# Nanobody changes against an AraC family regulator

The target is an AraC family transcriptional regulator from Xanthomonadaceae.

Target sequence: MRDALELAAVRVTGGYLRPQTLVDGYLRLQAWIDENGIERNTSLLLGMSMDDPDIVPLEDCRYDFACTVPATIKRESGIRRTQIPAAHWATLNCVGDISIVEDAWTHLFRDWLPTSGWQAAALPAIEIFHQRPEVIGWDRFDLDCCLPVVPLAVG

Starting nanobody, numbered sequentially along the chain: QVQLQESGGGLVQAGGSLRLSCAASGNLSSRYLMGWYRQAPGKEREFVAGILRNGKAYYADSVKGRFTISRDNAKNTVYLQMNSLKPEDTAVYYCAVIHISPMAPFPLSIYWGQGTQVTVSS

Backbone model:
């Protein structure tokens, strides 16, 4: 069970086709973090893919870079504000390339979830970054895959 | 990992045509965009064309109607047919494989080819 997350977020649309826009969006979030004095060692850095690329054209796929913020940060602070409500999260840590991350998501959905007594919640799945992409490269990952879940109905 | 084998490129007169090809092998995800990016001197690398495994194609506005991307499913190979070439198409063209997952945070998990020079003379 994790408490609600108050987020400052930057949305990138069409980033699969124009990867520099993902870098630019990330850097915009990082600049905002610096300008507003967000303490990185107590703030989570997150990524959220908002659209299924098998269904939504790649030009329209939305991706959010986000960080947690204290509730005292004003809502009109030059960045989009959003919230993820309190939820239960099934979590796997990943260190490696994209195949490790894909294997983790496959495990959560195919191996764990069906026998877990849980079902996927109607919330975005998230990845919590433990290393910044400009440090480890944009093709390497050190993150947690986090699937939001609710108990299955009794019975 | 993913290995990319490119061929094509070269020098061509304005109005001419070239065909680039790129074969991918190795550990491909179940979902990927395969295609072409280009980088002219002093410019950022830009998207040219890409195709998904299901055949859906995407094109930059600057090449629509002139370039056609296609896929040979049996060979896991994509082709870029470049017609009506202009001097502004001069660049190094890079084949790329971009892994796509609804849950992955970074569609920048990209494997790049070595690049091939395309030069269009006036």
């Amino acid at each position: 069970m994790r408490d609600a997350l108050e987020l400052a977020a930057v949305r990138v649309t069409g980033g699969y086709l124009r990867p520099q826009t993902l870098v630019d969006g990330y850097l915009r979030l990082q600049a905002w973090i610096d300008e507003n004095g967000i303490e990185r060692n107590t703030s989570l850095l997150l990524g959220m893919s908002m659209d299924d690329p098998d269904i939504v054209p790649l030009e329209d796929c939305r991706y959010d870079f986000a960080c947690t913020v204290p509730a005292t940060i004003k809502r009109e602070s030059g960045i989009r504000r959003t919230q993820i409500p309190a939820a239960h999260w099934a979590t796997l840590n990943c260190v490696g390339d994209i195949s490790i991350v894909e294997d983790a998501w496959t495990h959560l959905f195919r191996d764990w979830l069906p026998t877990s007594g849980w079902q996927a919640a109607a919330l975005p799945a998230i990845e919590i970054f433990h290393q910044r992409p400009e440090v480890i490269g944009w093709d390497r990952f050190d993150l947690d895959c986090c699937l939001p879940v609710v108990p299955l109905a009794v019975g | 990992q993913v290995q990319l084998q490119e061929s094509g490129g070269g020098l061509v007169q304005a109005g001419g045509s070239l065909r680039l090809s790129c074969a991918a092998s190795g550990n491909l995800s179940s979902r990927y965009l395969m295609g072409w990016y280009r980088q002219a001197p002093g410019k950022e690398r830009e998207f040219v064309a890409g195709i998904l495994r299901n055949g859906k194609a995407y094109y930059a506005d600057s090449v629509k109607g002139r370039f056609t991307i296609s896929r040979d499913n049996a060979k896991n190979t994509v082709y870029l047919q470049m017609n009506s070439l202009k001097p502004e198409d001069t660049a190094v063209y890079y084949c790329a494989v971009i892994h796509i997952s609804p849950m992955a945070p970074f569609p920048l998990s990209i494997y790049w080819g070595q690049g091939t020079q395309v030069t269009v003379s006036s």

All structures, gains, losses and ties described here are computed, not measured.

## Met103 to Gln

Is the Met103 to Gln mutant predicted to bind more strongly than the starting baseline? No, it appears comparable. In CDR3, glutamine lies against target Trp105 and Phe109 as methionine does, suggesting that a polar side chain of similar length fits. Binder His99 gains a hydrogen bond to target Glu102.

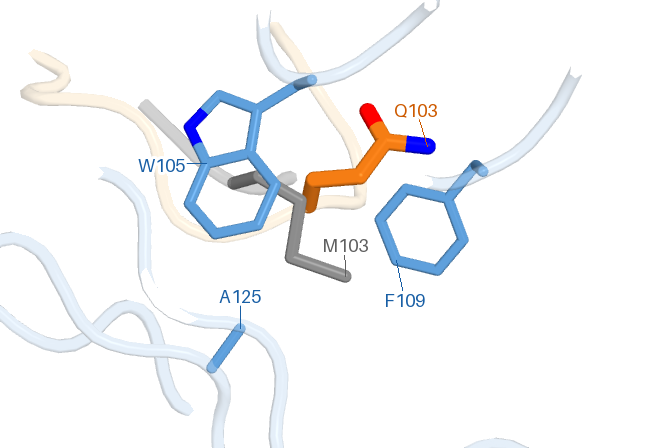
Met103 to Gln (old side chain gray, new orange) beside target Trp105 and Phe109 (blue). Dashes in these pictures mark polar contacts in a single prediction; only those that persist from model to model count as bonds in the text.

## Leu52 to Ser, Ser101 to Gly, Leu108 to Tyr

Is predicted binding preserved with these changes? No, it is reduced. CDR2 position 52 stops grazing target Leu58. In CDR3, position 101 loses its backbone hydrogen bond to target Tyr16, while Tyr108 leaves target Pro19, Leu22 and Trp138 and only brushes target Ile98. No single change can be blamed.

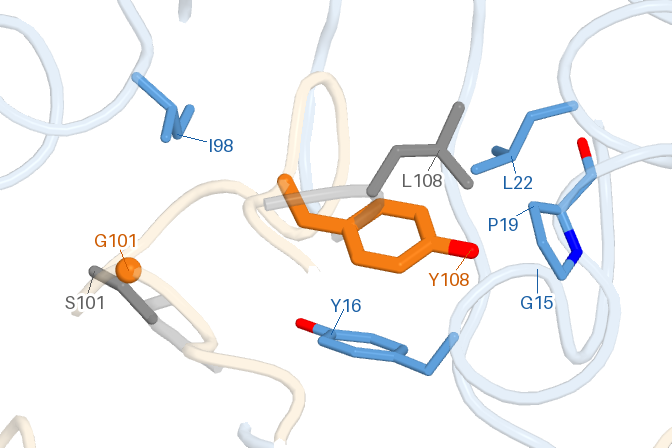
Leu108 to Tyr and Ser101 to Gly near target Tyr16, Leu22 and Ile98, with the old binder overlaid on the new pose.

## Phe106 to Leu

What is the predicted effect of Phe106 to Leu? Neutral. This CDR3 residue trades target Phe129, Pro133, Trp138 and Phe141 for Val101. The contacts do not explain why leaving that aromatic cluster costs so little.

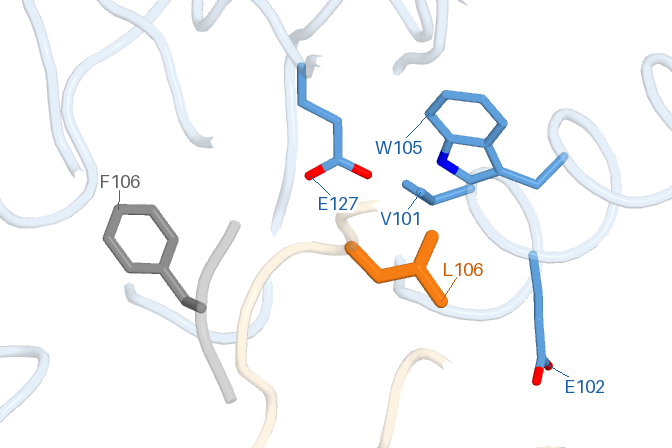
Phe106 to Leu near target Val101 and Trp105, with the old binder overlaid on the new pose.

## Leu33 to Pro

Is Leu33 to Pro predicted to strengthen binding? No, it appears far weaker. The CDR1 leucine rests against target Leu58, whereas the mutant cannot be placed reliably. Proline restricts the backbone and lacks an amide hydrogen, so it may distort this region.

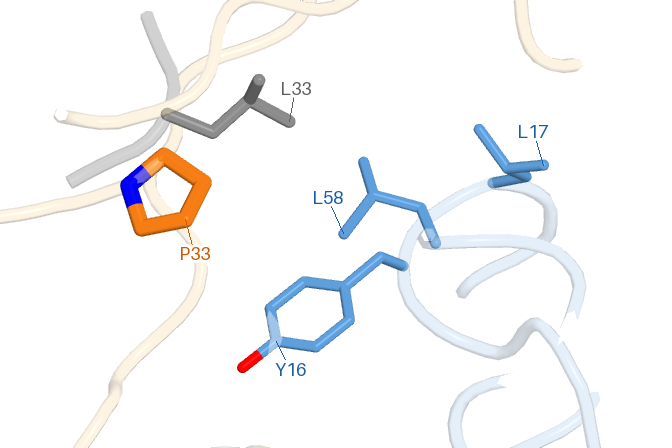
Leu33 to Pro with target Tyr16, Leu17 and Leu58.

## Leu33 to Ile, Pro105 to Gly, Ser109 to Gly

Does modelled binding survive these changes? Yes, essentially intact. Ile33 only skims target Leu17 and Leu58. In CDR3, position 105 gives up its packing and backbone hydrogen bond with target Tyr63 for faint contacts, and position 109 releases target Ile98. Those interactions seem dispensable in this combination.

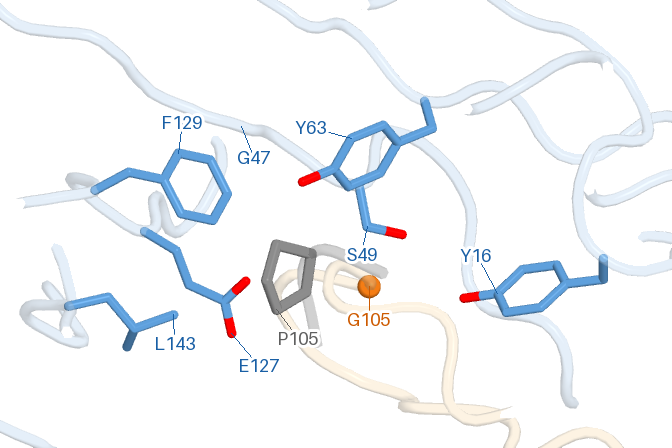
Pro105 to Gly with target Tyr16, Ser49 and Tyr63.

## Phe106 to Tyr

How does Phe106 to Tyr affect computed binding? Hardly at all. The ring leaves the target's aromatic cluster for target Leu22. Its added hydroxyl may suit the cluster poorly, with the new contact perhaps compensating.

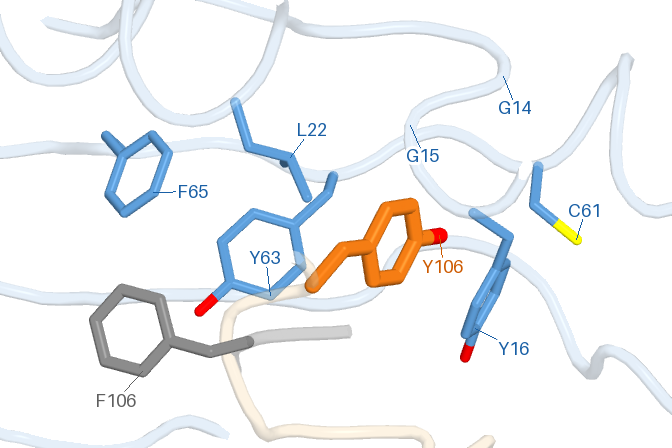
Phe106 to Tyr with target Tyr16, Leu22 and Tyr63.

## Ala104 to Val

Is the Ala104 to Val mutant expected to bind more tightly? No, about equally. This CDR3 alanine grazes target Ser49 and Glu127, while valine settles against target Val101 and Trp105. The extra hydrophobic contact brings no clear benefit.

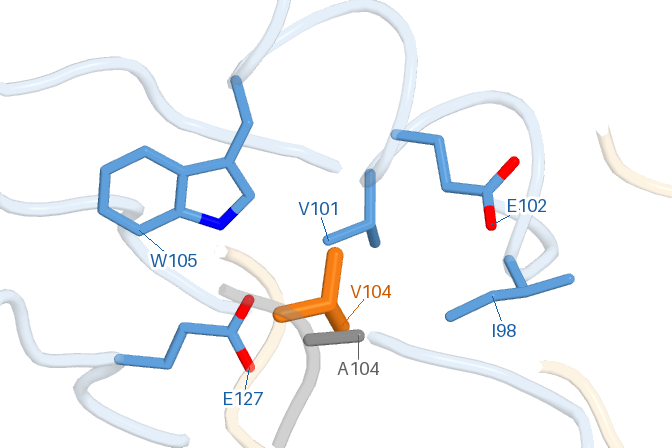
Ala104 to Val with target Val101, Trp105 and Glu127.

## Leu108 to Tyr

Is predicted binding preserved with Leu108 to Tyr alone? Yes, essentially. Tyrosine keeps target Leu22 and Trp138 but loses Pro19. The earlier loss with Tyr108 therefore probably involves the changes at binder positions 52 or 101, or their combination with it.

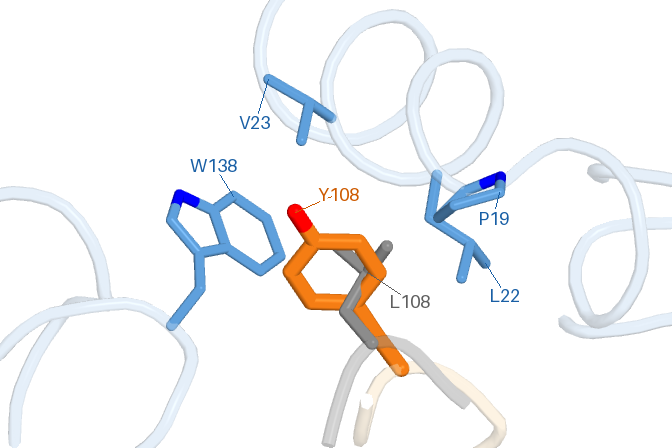
Leu108 to Tyr with target Pro19, Leu22 and Trp138.

## Leu33 to Asn, Pro107 to Gly, Leu108 to Ile

What is the predicted effect of these changes? Strongly negative. In the baseline, Leu33 meets target Leu58, while the CDR3 pair covers target Pro19, Leu22 and Trp138. The mutant yields no trustworthy binding arrangement. Polarity at 33 or a looser loop could be responsible, but the changes are not separated.

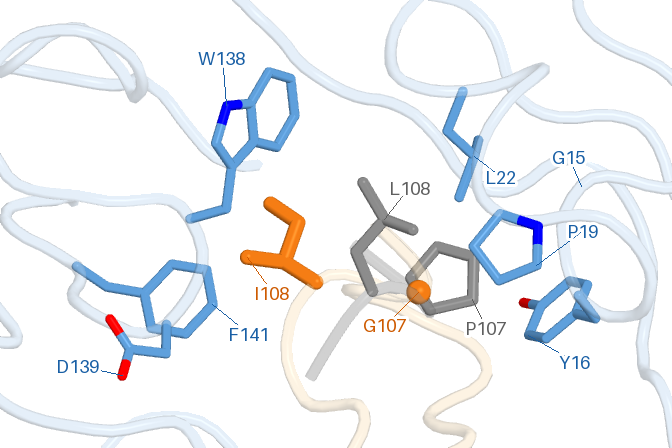
Leu108 to Ile and Pro107 to Gly with target Pro19, Leu22 and Trp138.

## His99 to Asn, Ser101 to Val, Pro102 to Leu

Are these CDR3 changes predicted to improve binding? No, it appears similar. Asn99 loosens contact with target Ile98, while Val101 reaches target Ile98 and Glu102 in place of the backbone bond to Tyr16. Leu102 stays on target Pro53, and CDR2 gains packing against target Pro57 and Leu58. Gains and losses may cancel.

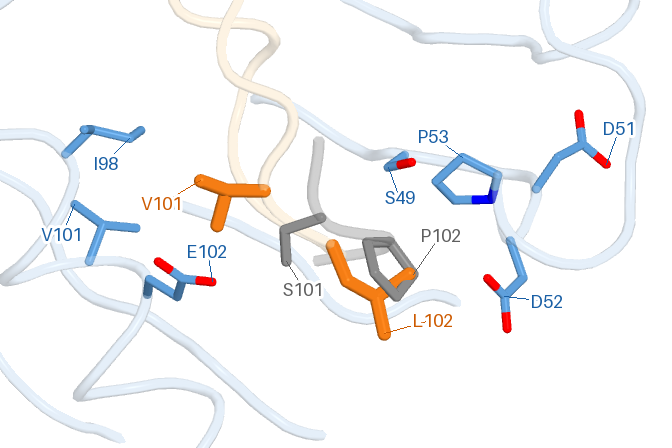
Ser101 to Val and Pro102 to Leu with target Pro53, Ile98 and Glu102.

## His99 to Tyr, Ser101 to Phe, Ser109 to Thr

Is modelled binding preserved in this mutant? Preserved and improved, so all three changes enter the baseline. Tyr99 and Thr109 maintain contact with target Ile98. Phe101 exchanges the backbone bond to target Tyr16 for packing against target Ile98 and Glu102, and binder Tyr58 gains target Pro57. Larger side chains may bury the target's isoleucine better, though credit belongs to the set.

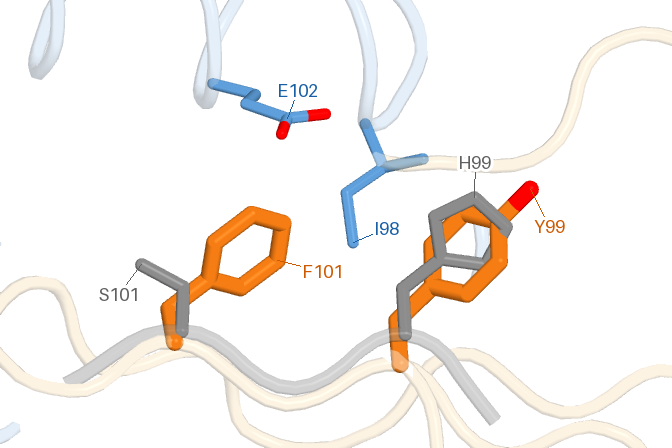
Ser101 to Phe and His99 to Tyr with target Ile98 and Glu102.

## Met103 to Phe

What is the computed effect of Met103 to Phe on the new baseline? Neutral. Methionine here contacts target Phe109, and the ring adds target Trp105 and Ala125, while binder Pro105 loses target Ser49. Together with the glutamine result, this suggests a tolerant position.

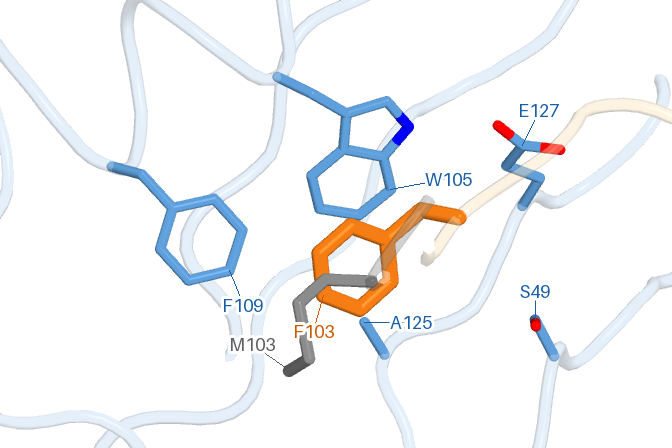
Met103 to Phe with target Trp105, Phe109 and Ala125.

## Ile98 to Tyr

Is changing the binder's Ile98 to Tyr predicted to strengthen binding? No, it appears weaker. This CDR3 residue shifts from target Tyr16 to Pro19, and binder Ser30 loses a hydrogen bond to target Glu102. The ring may be too bulky to sit where isoleucine does.

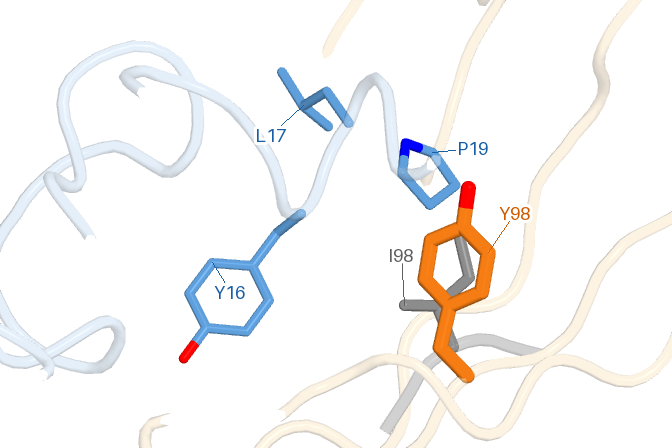
Binder Ile98 to Tyr with target Tyr16, Leu17 and Pro19.

## Tyr58 to Glu

Does predicted binding hold up with Tyr58 to Glu? No, it falls. This CDR2 position keeps target Pro57 and Leu58, including a hydrogen bond to the latter's backbone, but loses target Glu59. Repulsion between the glutamates is a plausible cause. Binder Ile100 also loses target Leu58, and new hydrogen bonds from binder Lys56 to the target backbone do not compensate.

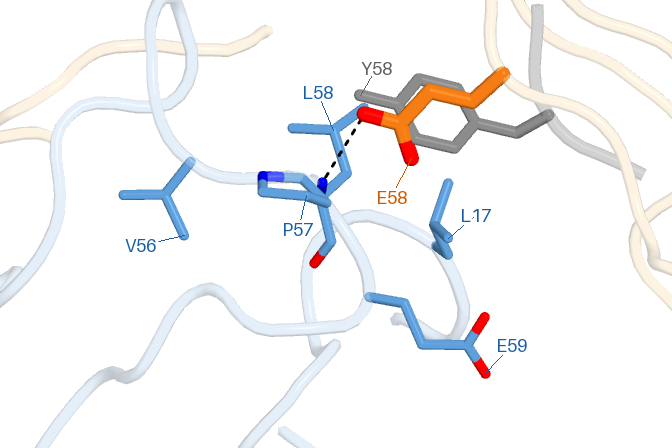
Tyr58 to Glu with target Pro57, Leu58 and Glu59.

## Ile100 to Leu

What does Ile100 to Leu do to expected binding? Very little. Both isomers pack against target Tyr16, Pro53 and Leu58, so either shape seems to suit this CDR3 site, even though binder Pro102 and Pro105 shed contacts.

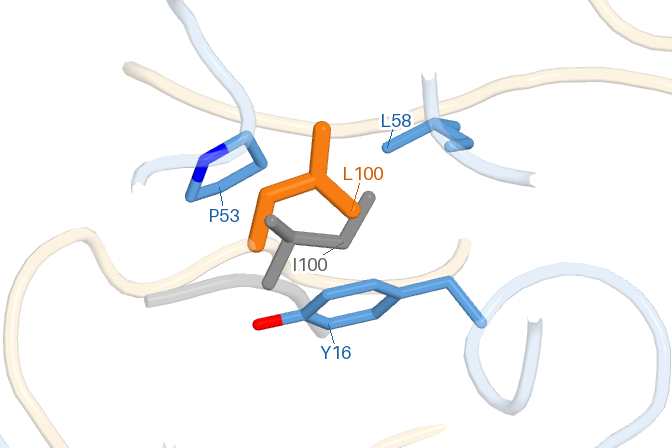
Ile100 to Leu with target Tyr16, Pro53 and Leu58.

## Leu108 to Pro

Is the Leu108 to Pro mutant predicted to bind more strongly? Yes, far more strongly, and it becomes the baseline. Proline keeps target Pro19 and Leu22. Binder Phe106 gains target Tyr26, binder Pro107 gains target Pro133, and binder Leu33 gains target Leu17, although other contacts lapse, including binder Ile100 with target Leu58. Proline may hold CDR3 in a shape that seats its neighbours better.

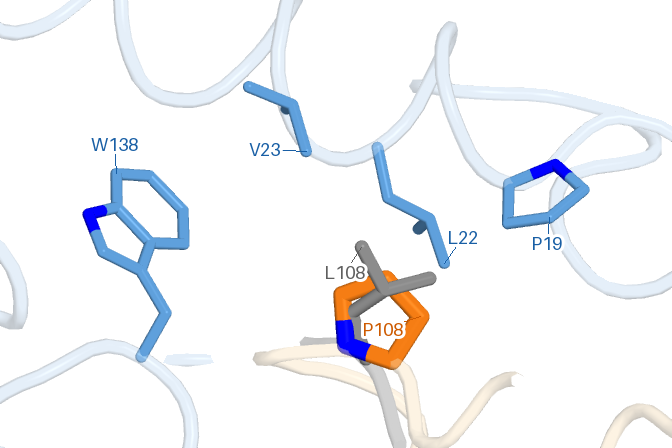
Leu108 to Pro with target Pro19, Leu22, Val23 and Trp138.

## What this target wants from a binder

The best design carries His99 to Tyr, Ser101 to Phe, Leu108 to Pro and Ser109 to Thr. It is predicted to bind far better than the start, with a confidently modelled interface.

Final sequence: QVQLQESGGGLVQAGGSLRLSCAASGNLSSRYLMGWYRQAPGKEREFVAGILRNGKAYYADSVKGRFTISRDNAKNTVYLQMNSLKPEDTAVYYCAVIYIFPMAPFPPTIYWGQGTQVTVSS

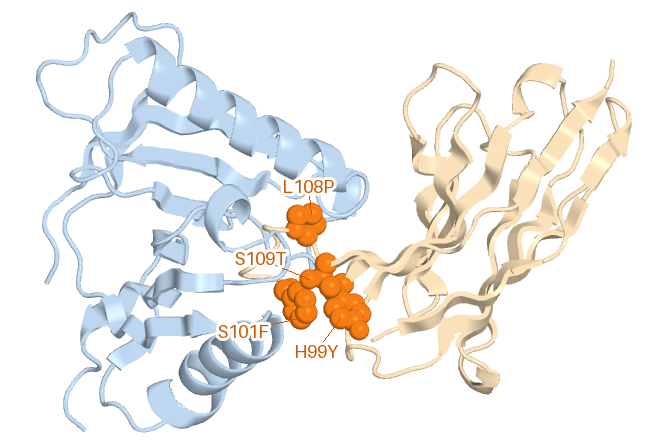
The final complex, with the target pale blue, the binder pale orange and the changed side chains as orange spheres.

The predictions favor a hydrophobic, proline-rich CDR3. The clearest single gain is proline at 108, against target Pro19 and Leu22. Phenylalanine at 101, over target Ile98 and Glu102, is favored together with binder Tyr99 and Thr109. Binder Phe106 nests among target Tyr26, Tyr63, Phe65, Phe129 and Trp138, although leucine and tyrosine are tolerated in the starting design. Position 100 takes isoleucine or leucine against target Tyr16 and Pro53, while 103 accepts varied chemistry.

Outside CDR3, the models favor Tyr58 along target Pro57 to Glu59 and an aliphatic residue at 33. Framework Tyr37 and Phe47 hold target Leu17, and binder Arg31 forms a salt bridge with target Asp54, though no mutant tests these positions.

In the binder, the predictions argue against proline at 33, glutamate at 58 and tyrosine at 98. They also disfavor combining Ser52, Gly101 and Tyr108, and especially Asn33, Gly107 and Ile108.